# Tuning a helical minibinder against a DUF2202 protein

A tyrosine, with acidic side chains for company, is the most distinctive residue of this binding site. It belongs to a DUF2202 domain-containing protein from Corynebacterium, which was paired with a 66-residue minibinder made of two helices. Every structure and binding change described here was predicted by a computational model, and none was observed in an experiment.

Target sequence: MKLTRTFGAAVLAGSLALTTAQAAEAAGPRHGQSAQQVTGIPAAASTTVDVNAELRYLIEEEKLAYDVYRAMFDAHGTRIFDNISNSELTHQSAVLPLLESRGLADPRLGAGEFSDPELQTLHDQLVAKGVQSPRDALEVGKAIEEMDIADLEQVIAGLGPEDADVRNVMENLLKGSRNHLNAFNRQLG

Starting binder: VPTRDERREVRRIYIPQKLEIDSELRALRAAVARGEDAEEARRMIAELERFEERLDRAYERFMALQ

Modelled complex:
């Protein structure tokens, strides 16, 4: 316990503080004049969404949820993971036609494998954490749904009128992820 | 303004840290309830809660950038 606290506090504080400080410092010094002042611009004006990149990331993000929830169910037998993992298959199936209609290759690999190296790292970390206890698994599920919701909201806000097919799918996924988050929160009490 | 990739990287780092903090706080609170090194465990809880608060504020501030 004490050794874990010392390791966790020192290592984790250094990593996130460095990342957020670097982003804030980069934003701050370069912001000192005008960049920060434009941060209030509506989503349509602030950044052009690369829809193709977002779709490739999204189908792997839904697969991440599926693979992690299958691992949590295998480890603990907690029914919520079996139920929600089935929904994550449906979410992937909803995104796939959007990739195909744009001529994009399906980036998904085998169980527990990802083309995106950051999703691969996150998968490995979340599985390692969630197998430690049934409560850790539920906290992992909550964290995944919160991440999915934040990603979907950000992309939806940046879509244009010509992206109605993408918007419709992403809004349905967002509704599903909110339902999943509510289910995890009910289990966590 | 953080890019999409920068936001994802920060989330990728933040999420595992929050999960470890929550797990450690649960273990420390259980130790207090059992009376095991309770004074030291309470000090560690206070330190970790202060760290968590700073972590959450930094994360929220970063994610609020546009």
């Amino acid at each position: 316990m004490k050794l874990t606290r010392t390791f966790g506090a020192a290592v984790l504080a250094g990593s996130l503080a460095l990342t957020t400080a670097q982003a804030a410092e980069a934003a701050g010094p370069r912001h000192g004049q005008s960049a920060q002042q434009v941060t209030g611009i509506p989503a349509a004006a602030s950044t052009t969404v690369d829809v193709n990149a977002e779709l490739r990331y999204l189908i792997e993000e839904e697969k991440l949820a599926y693979d992690v929830y299958r691992a949590m169910f295998d480890a603990h037998g907690t029914r919520i993971f079996d139920n929600i993992s089935n929904s994550e298959l449906t979410h992937q199936s909803a995104v796939l036609p959007l990739l195909e209609s744009r001529g994009l290759a399906d980036p998904r690999l085998g169980a527990g494998e990802f083309s995106d190296p950051e999703l691969q790292t996150l998968h490995d970390q979340l599985v390692a954490k969630g197998v430690q206890s049934p409560r850790d698994a539920l906290e992992v599920g909550k964290a995944i749904e919160e991440m999915d919701i934040a990603d979907l909201e950000q992309v939806i806000a940046g879509l244009g009128p010509e992206d109605a097919d993408v918007r419709n799918v992403m809004e349905n996924l967002l509704k599903g992820s909110r339902n999943h988050l509510n289910a995890f929160n009910r289990q966590l009490g | 303004v953080p890019t999409r990739d920068e936001r994802r990287e920060v989330r990728r780092i933040y999420i595992p840290q929050k999960l470890e903090i929550d797990s450690e706080l649960r273990a420390l609170r259980a130790a207090v309830a059992r009376g095991e090194d309770a004074e030291e465990a309470r000090r560690m809880i206070a330190e970790l809660e202060r760290f968590e608060e700073r972590l959450d504020r930094a994360y929220e501030r970063f994610m609020a950038l546009q």

That tyrosine, the target's Tyr57, lay against Arg8 in the binder's first helix, which made most of the initial contacts. In each trial, a script changed the parent sequence, meaning the best design found up to that point.

## 1. M44L

Met44, in the binder's second helix, only grazed the target's Arg5. With M44L, the binder likely ranked alongside the parent sequence, which was kept. The binder shifted and Leu44 settled against the target's Phe7, but this hydrophobic contact brought no evident advantage.

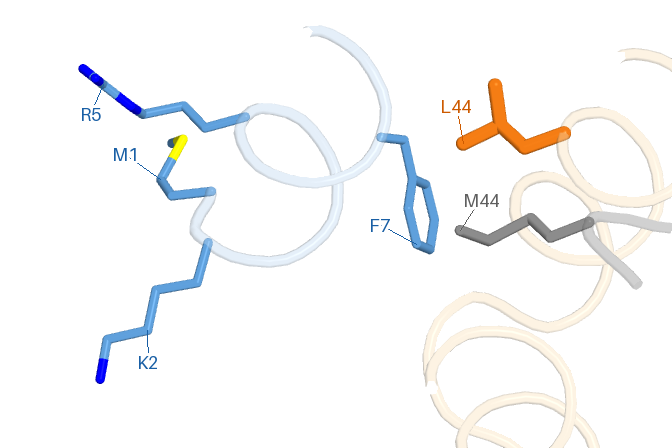
M44L, with the old side chain in gray, the new one in orange, and target residues including Arg5 and Phe7 in blue. The close-ups each come from a single predicted structure, whose polar contacts are dashed; the text goes by what most predictions agree on, which may be fewer bonds.

## 2. F51R

F51R put a charge in the second helix, where Phe51 had touched the target's Ala13. The predicted verdict was neutral for binding, and the change was dropped. Arg51 lay against the target's Phe7 in a shifted pose, so its long side chain may have replaced some of the ring's packing.

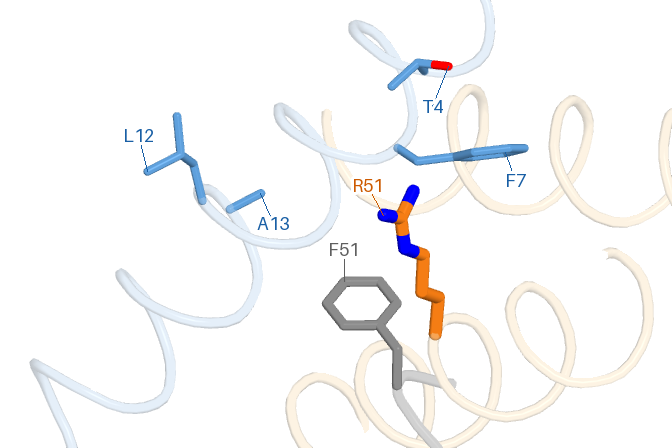
F51R with the target's Thr4, Phe7, Leu12 and Ala13.

## 3. D22T

Asp22, in the binder's first helix, sat close to another negative charge, the target's Glu139. Carrying D22T, the binder was predicted to bind better, and it became the parent sequence. The pose adjusted, with Thr22 resting against Glu139. A small neutral side chain probably removed the repulsion while still filling the space.

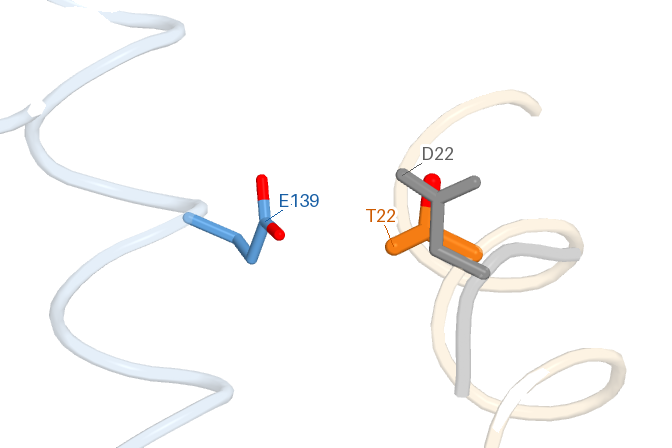
D22T beside the target's Glu139.

## 4. R8Q

R8Q replaced the first-helix arginine that lay on the target's Tyr57 and formed a salt bridge with its Glu54. This variant fell far short of the parent sequence in modelled binding and was discarded. Gln8 still touched Tyr57 and even hydrogen-bonded to it, but the salt bridge was gone. Positive charge here seemed to matter more than the new salt bridges that the binder's Arg4 and Arg7 found as the pose moved.

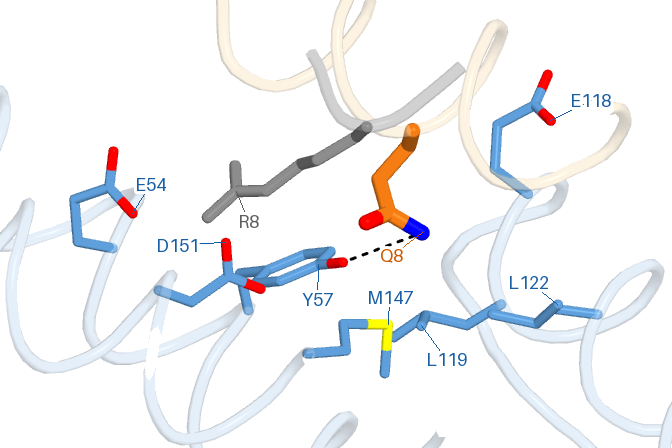
R8Q among target residues including Glu54, Tyr57, Glu118 and Asp151.

## 5. S23D

Ser23, in the binder's first helix, made a hydrogen bond to the target's Lys129. With S23D, the binder likely ranked far below the parent sequence, and the change was rejected. No reliable pose emerged, so any explanation is tentative. An aspartate beside a lysine looks attractive, but the target's Asp136 was also nearby and may have repelled it.

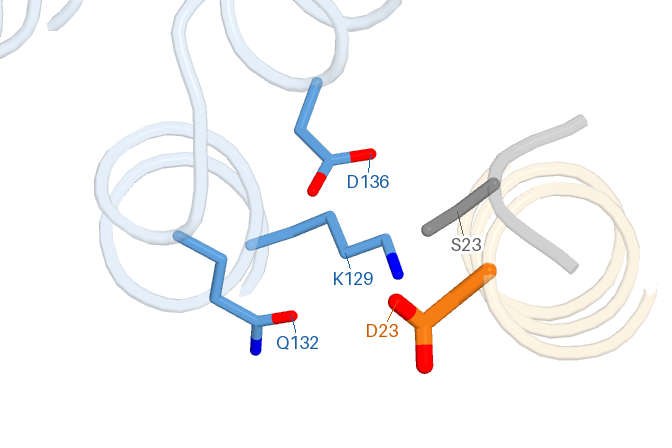
S23D with the target's Lys129, Gln132 and Asp136.

## 6. D5N

D5N removed the charge from Asp5, a residue early in the first helix with no lasting hold on the target. The computed effect on binding was neutral, and the parent sequence stayed. Although the binder moved, Asn5 found no steady partner either, which probably explains the indifference.

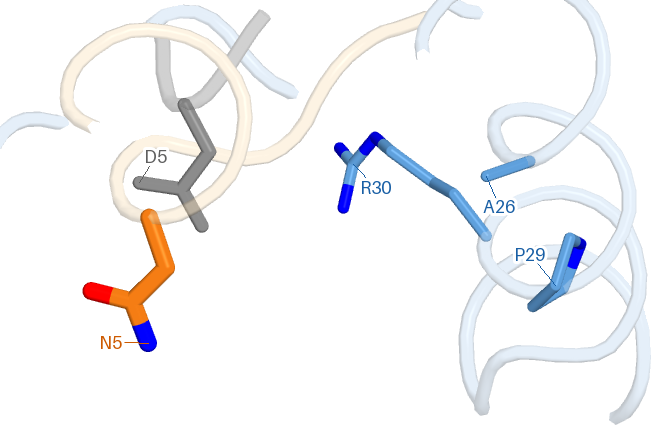
D5N with the target's Ala26, Pro29 and Arg30.

## 7. R7K/R8A

In the binder's first helix, Arg7 brushed the target's Gln154, while Arg8 held its Glu54 and Tyr57. Carrying R7K/R8A, the binder was expected to bind worse than the parent sequence, and the pair was dropped.

Lys7 gained a salt bridge to the target's Asp151 and a hydrogen bond to Gln154, and Ala8 still touched Tyr57. However, Glu54 lost its bridges to binder positions 4 and 8. That loss is a plausible cause given R8Q, though this trial did not separate the two changes.

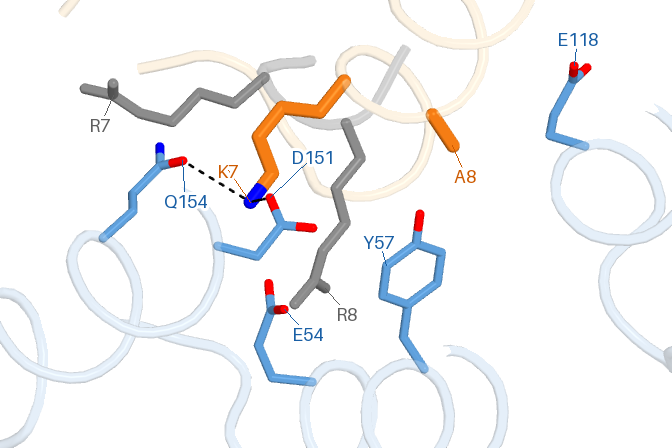
R7K/R8A with the target's Glu54, Tyr57, Glu118, Asp151 and Gln154.

## 8. D5Y

D5Y placed a large aromatic ring where the binder's Asp5 had no steady partner. The variant matched the parent sequence in predicted binding and was not kept. Tyr5 only skimmed the target's Ala53. Together with D5N, this suggested that position 5 contributed little in this design.

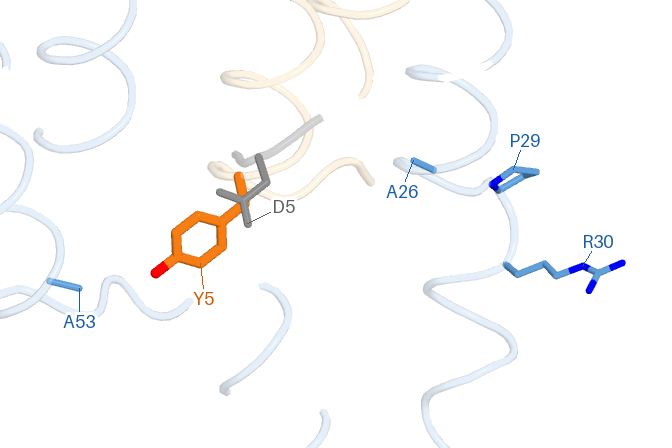
D5Y with the target's Ala26, Pro29, Arg30 and Ala53.

## 9. R11K/E47F

The binder's Arg11, in the first helix, lay against the target's Met147 and paired with its Asp151. Glu47, in the second helix, had no regular contact. With R11K/E47F, the binder likely ranked far below the parent sequence, which stayed in place.

The variant could not be placed on the target with confidence. Lysine keeps the charge but lacks arginine's reach and flat, hydrogen-bonding tip, which may have mattered. The new phenylalanine could also have been responsible.

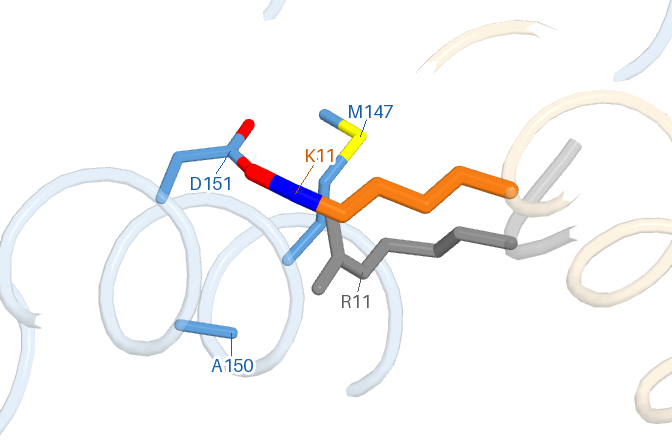
R11K with the target's Met147, Ala150 and Asp151.

## 10. R4I

R4I removed an arginine near the start of the first helix that touched the target's Glu54 and formed a salt bridge with it. The predicted verdict was strongly stabilizing for binding, and the variant became the parent sequence.

Ile4 packed against the target's Val155, and the shifted pose brought the binder's Ile13 onto the target's Leu16. Exposed salt bridges often yield little because water competes for both charges, so hydrophobic packing may have been the better bargain. The binder also still held Glu54 through Arg8.

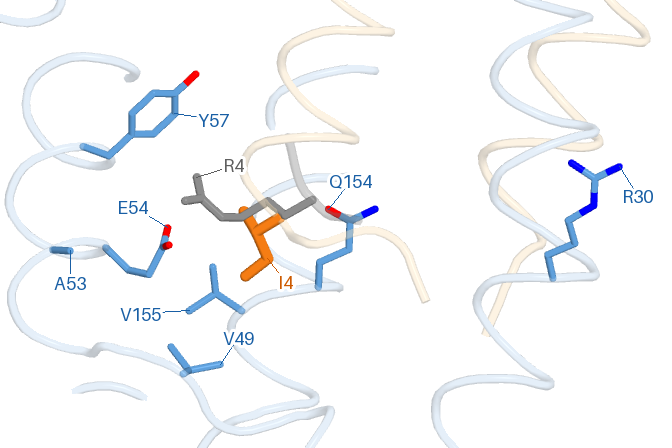
R4I among target residues including Glu54, Tyr57 and Val155.

## 11. R8T/R11F

The binder's Arg8 now bridged the target's Glu54 and Asp151 while lying on Tyr57. Its neighbor one turn along, Arg11, engaged the target's Met147, Asp151 and Gln154. Carrying R8T/R11F, the binder was predicted to bind far worse than the parent sequence and was set aside. There was no dependable pose to inspect, but taking both positive charges away from an acidic patch was the likely cause.

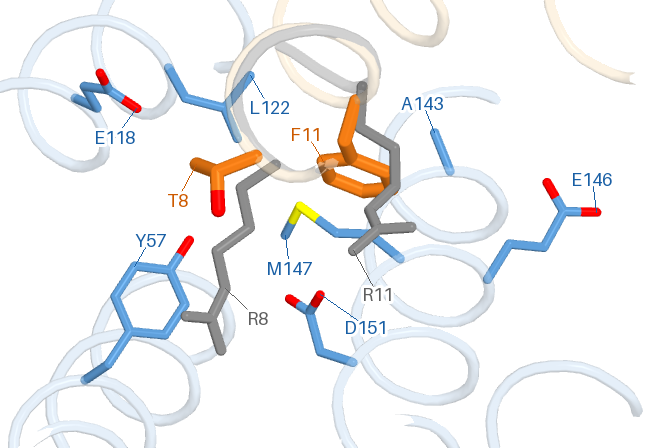
R8T/R11F laid onto the earlier design's pose, with target residues including Tyr57, Met147 and Asp151.

## 12. M44Q

M44Q put a polar side chain in the second helix, where Met44 by now touched the target's Leu3 and Thr6. This version equalled the parent sequence in modelled binding and was not adopted. Gln44 made no lasting contact, while the binder's Arg12 gained a hydrogen bond to the target's Tyr57. With leucine tolerated earlier, methionine seemed dispensable here.

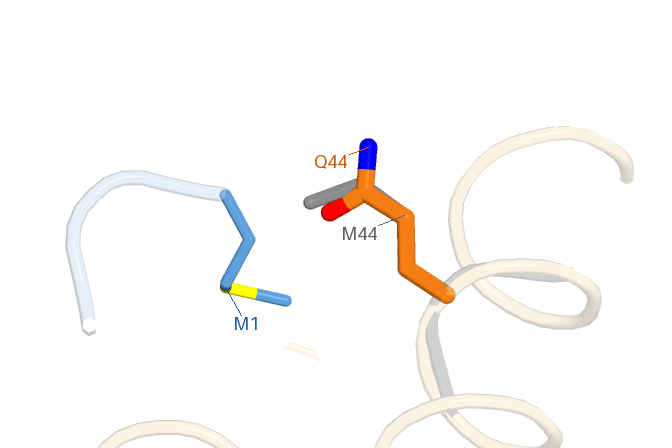
M44Q near the target's Met1, with the old binder laid onto the new pose.

## 13. R61K

Arg61, late in the binder's second helix, had no consistent contact with the target. With R61K, the binder likely ranked level with the parent sequence, which was retained. Lys61 was just as unattached, so this conservative swap apparently had little to disturb.

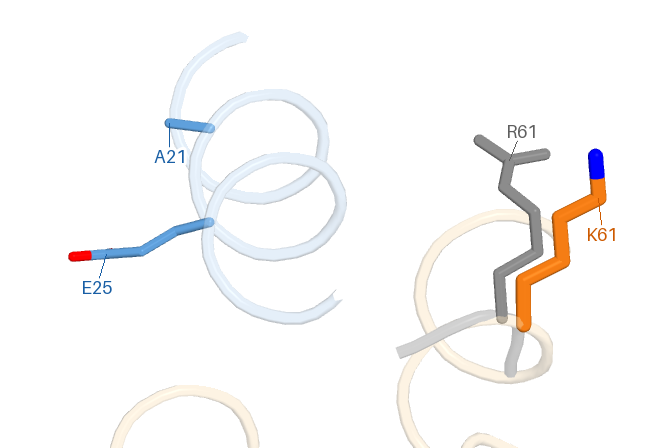
R61K with the target's Ala21 and Glu25.

## 14. R7L/E40L

R7L/E40L put a leucine in each helix, where Arg7 had lightly touched the target's Gln154 and Glu40 its Leu3. The pair was computed to be destabilizing for binding and was dropped.

Each leucine packed more fully against the same partner, while the binder's Phe51 lost the target's Ala13. These contacts do not clearly explain the result. Losing a positive charge near the acidic patch may have contributed, but neither change was tested alone.

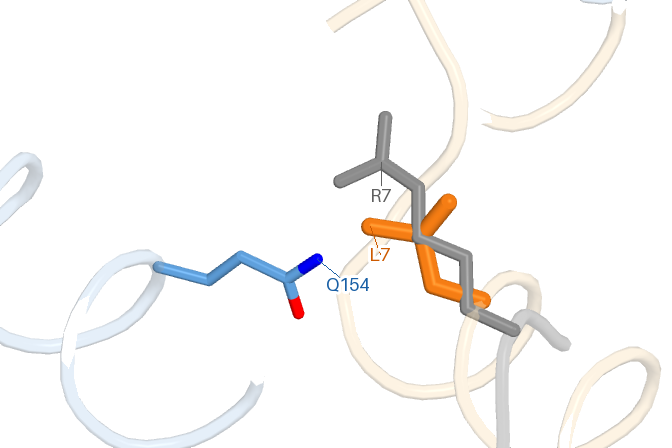
R7L beside the target's Gln154.

## 15. R26P

Arg26, in the binder's first helix, lay against the target's Arg135 despite their shared charge, and formed a salt bridge with its Asp136. Carrying R26P, the binder was expected to bind far worse than the parent sequence and was rejected.

Pro26 held neither residue, and the binder's Thr22 came away from the target's Glu139. Proline cannot donate a helical backbone hydrogen bond, so it may have distorted the helix as well as removing the bridge.

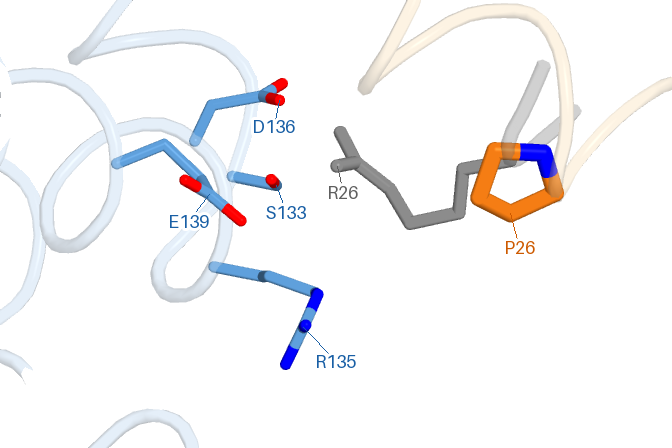
R26P with the target's Ser133, Arg135, Asp136 and Glu139.

## 16. A41E

A41E added a negative charge in the second helix, where Ala41 made no steady contact. The variant performed like the parent sequence in predicted binding and was not carried forward. Glu41 did not engage the target either, and its charge was probably accommodated by water.

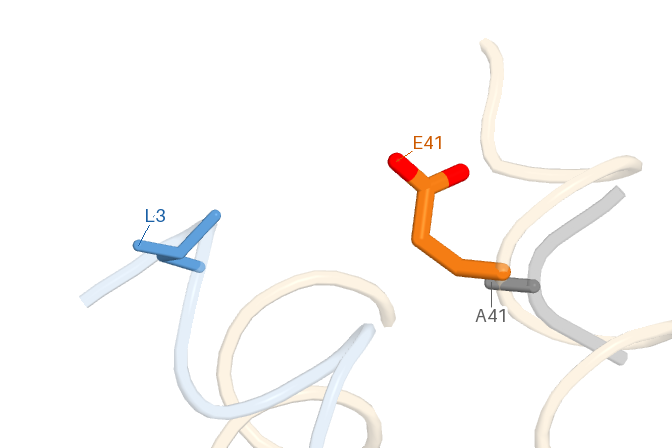
A41E with the target's Leu3.

## 17. P16V/E24S

In the binder's first helix, Pro16 rested on the target's Gln125 and Glu24 just reached its Thr6. With P16V/E24S, the binder likely ranked above the parent sequence, and it took over that role.

Val16 kept the Gln125 contact, and Ser24 hydrogen-bonded to the backbone of Thr6. As the pose shifted, the binder's Arg12 bonded to the target's Tyr57, while Ile13 and Ile15 met the target's Ala17 and Ala143, respectively. Replacing proline may have regularized the helix, and serine may have suited a close approach to the backbone. Either or both could account for the gain.

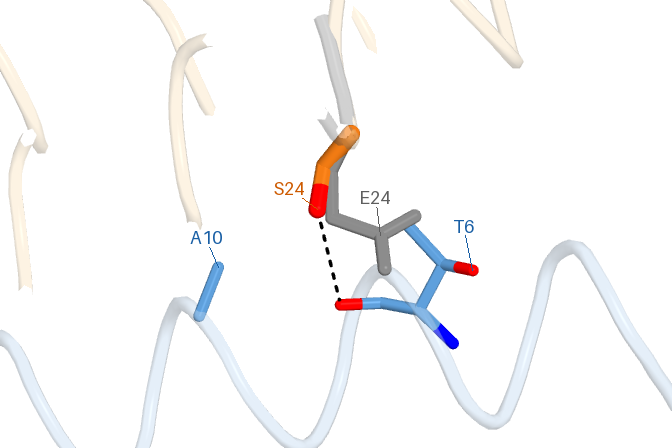
E24S with the target's Thr6 and Ala10.

## 18. F51I

F51I trimmed the second-helix ring that now lay across the target's Val11, Gly14 and Ser15. The modelled verdict was neutral for binding, so the parent sequence stood. Ile51 kept Val11 and Gly14, and the binder's Arg54 picked up the target's Leu18. As with F51R, an aromatic ring appeared unnecessary.

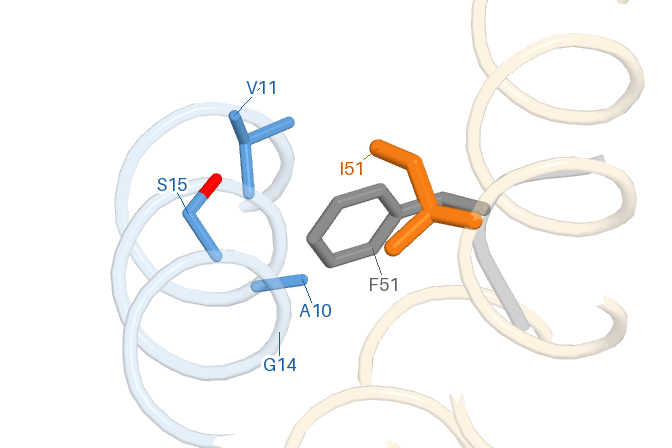
F51I with the target's Ala10, Val11, Gly14 and Ser15.

## The resulting design

The best design came from trial 17 and carried R4I/P16V/D22T/E24S. It was predicted to bind far better than the starting binder, with a confidently modelled interface.

Final binder: VPTIDERREVRRIYIVQKLEITSSLRALRAAVARGEDAEEARRMIAELERFEERLDRAYERFMALQ

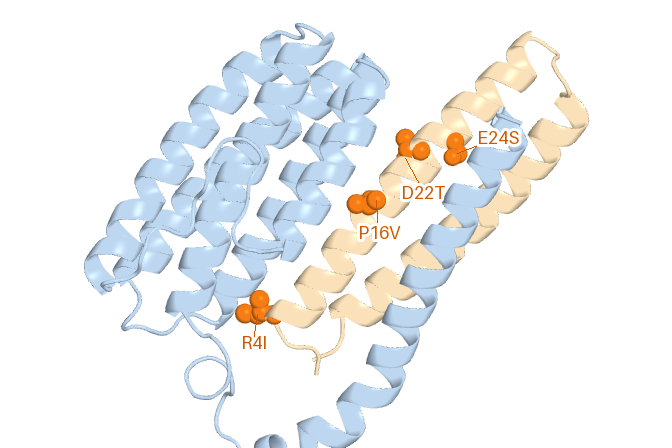
The whole final complex, with the target in pale blue, the binder in pale orange, and side chains that differ from the start as orange spheres.

## What this target wants from a binder

The predictions favor a first helix that presents arginines to the acidic patch around the target's Tyr57. In the final binder, Arg8 paired with the target's Glu54, Arg11 with its Asp151, and Arg12 bonded to the tyrosine itself. The case for Arg8 is strongest, since Arg11 was only changed in pairs and Arg12 never was. Position 4 favored isoleucine over arginine, although its contact with the target's Val155 did not persist in the final pose.

Farther along, the binder's Ile15 and Leu19 supplied hydrophobic packing around the target's Ala143. The predictions favor neutral threonine at binder position 22 facing Glu139, serine at 23 facing Lys129, and arginine at 26 facing Asp136, with valine at 16 and serine at 24 supported as a pair. The second helix lay against the target's N-terminal stretch and tolerated varied side chains at positions 44 and 51.

The changes to avoid, by these predictions, are stripping charge from the central arginines, placing aspartate at binder position 22 or 23, and putting proline at 26.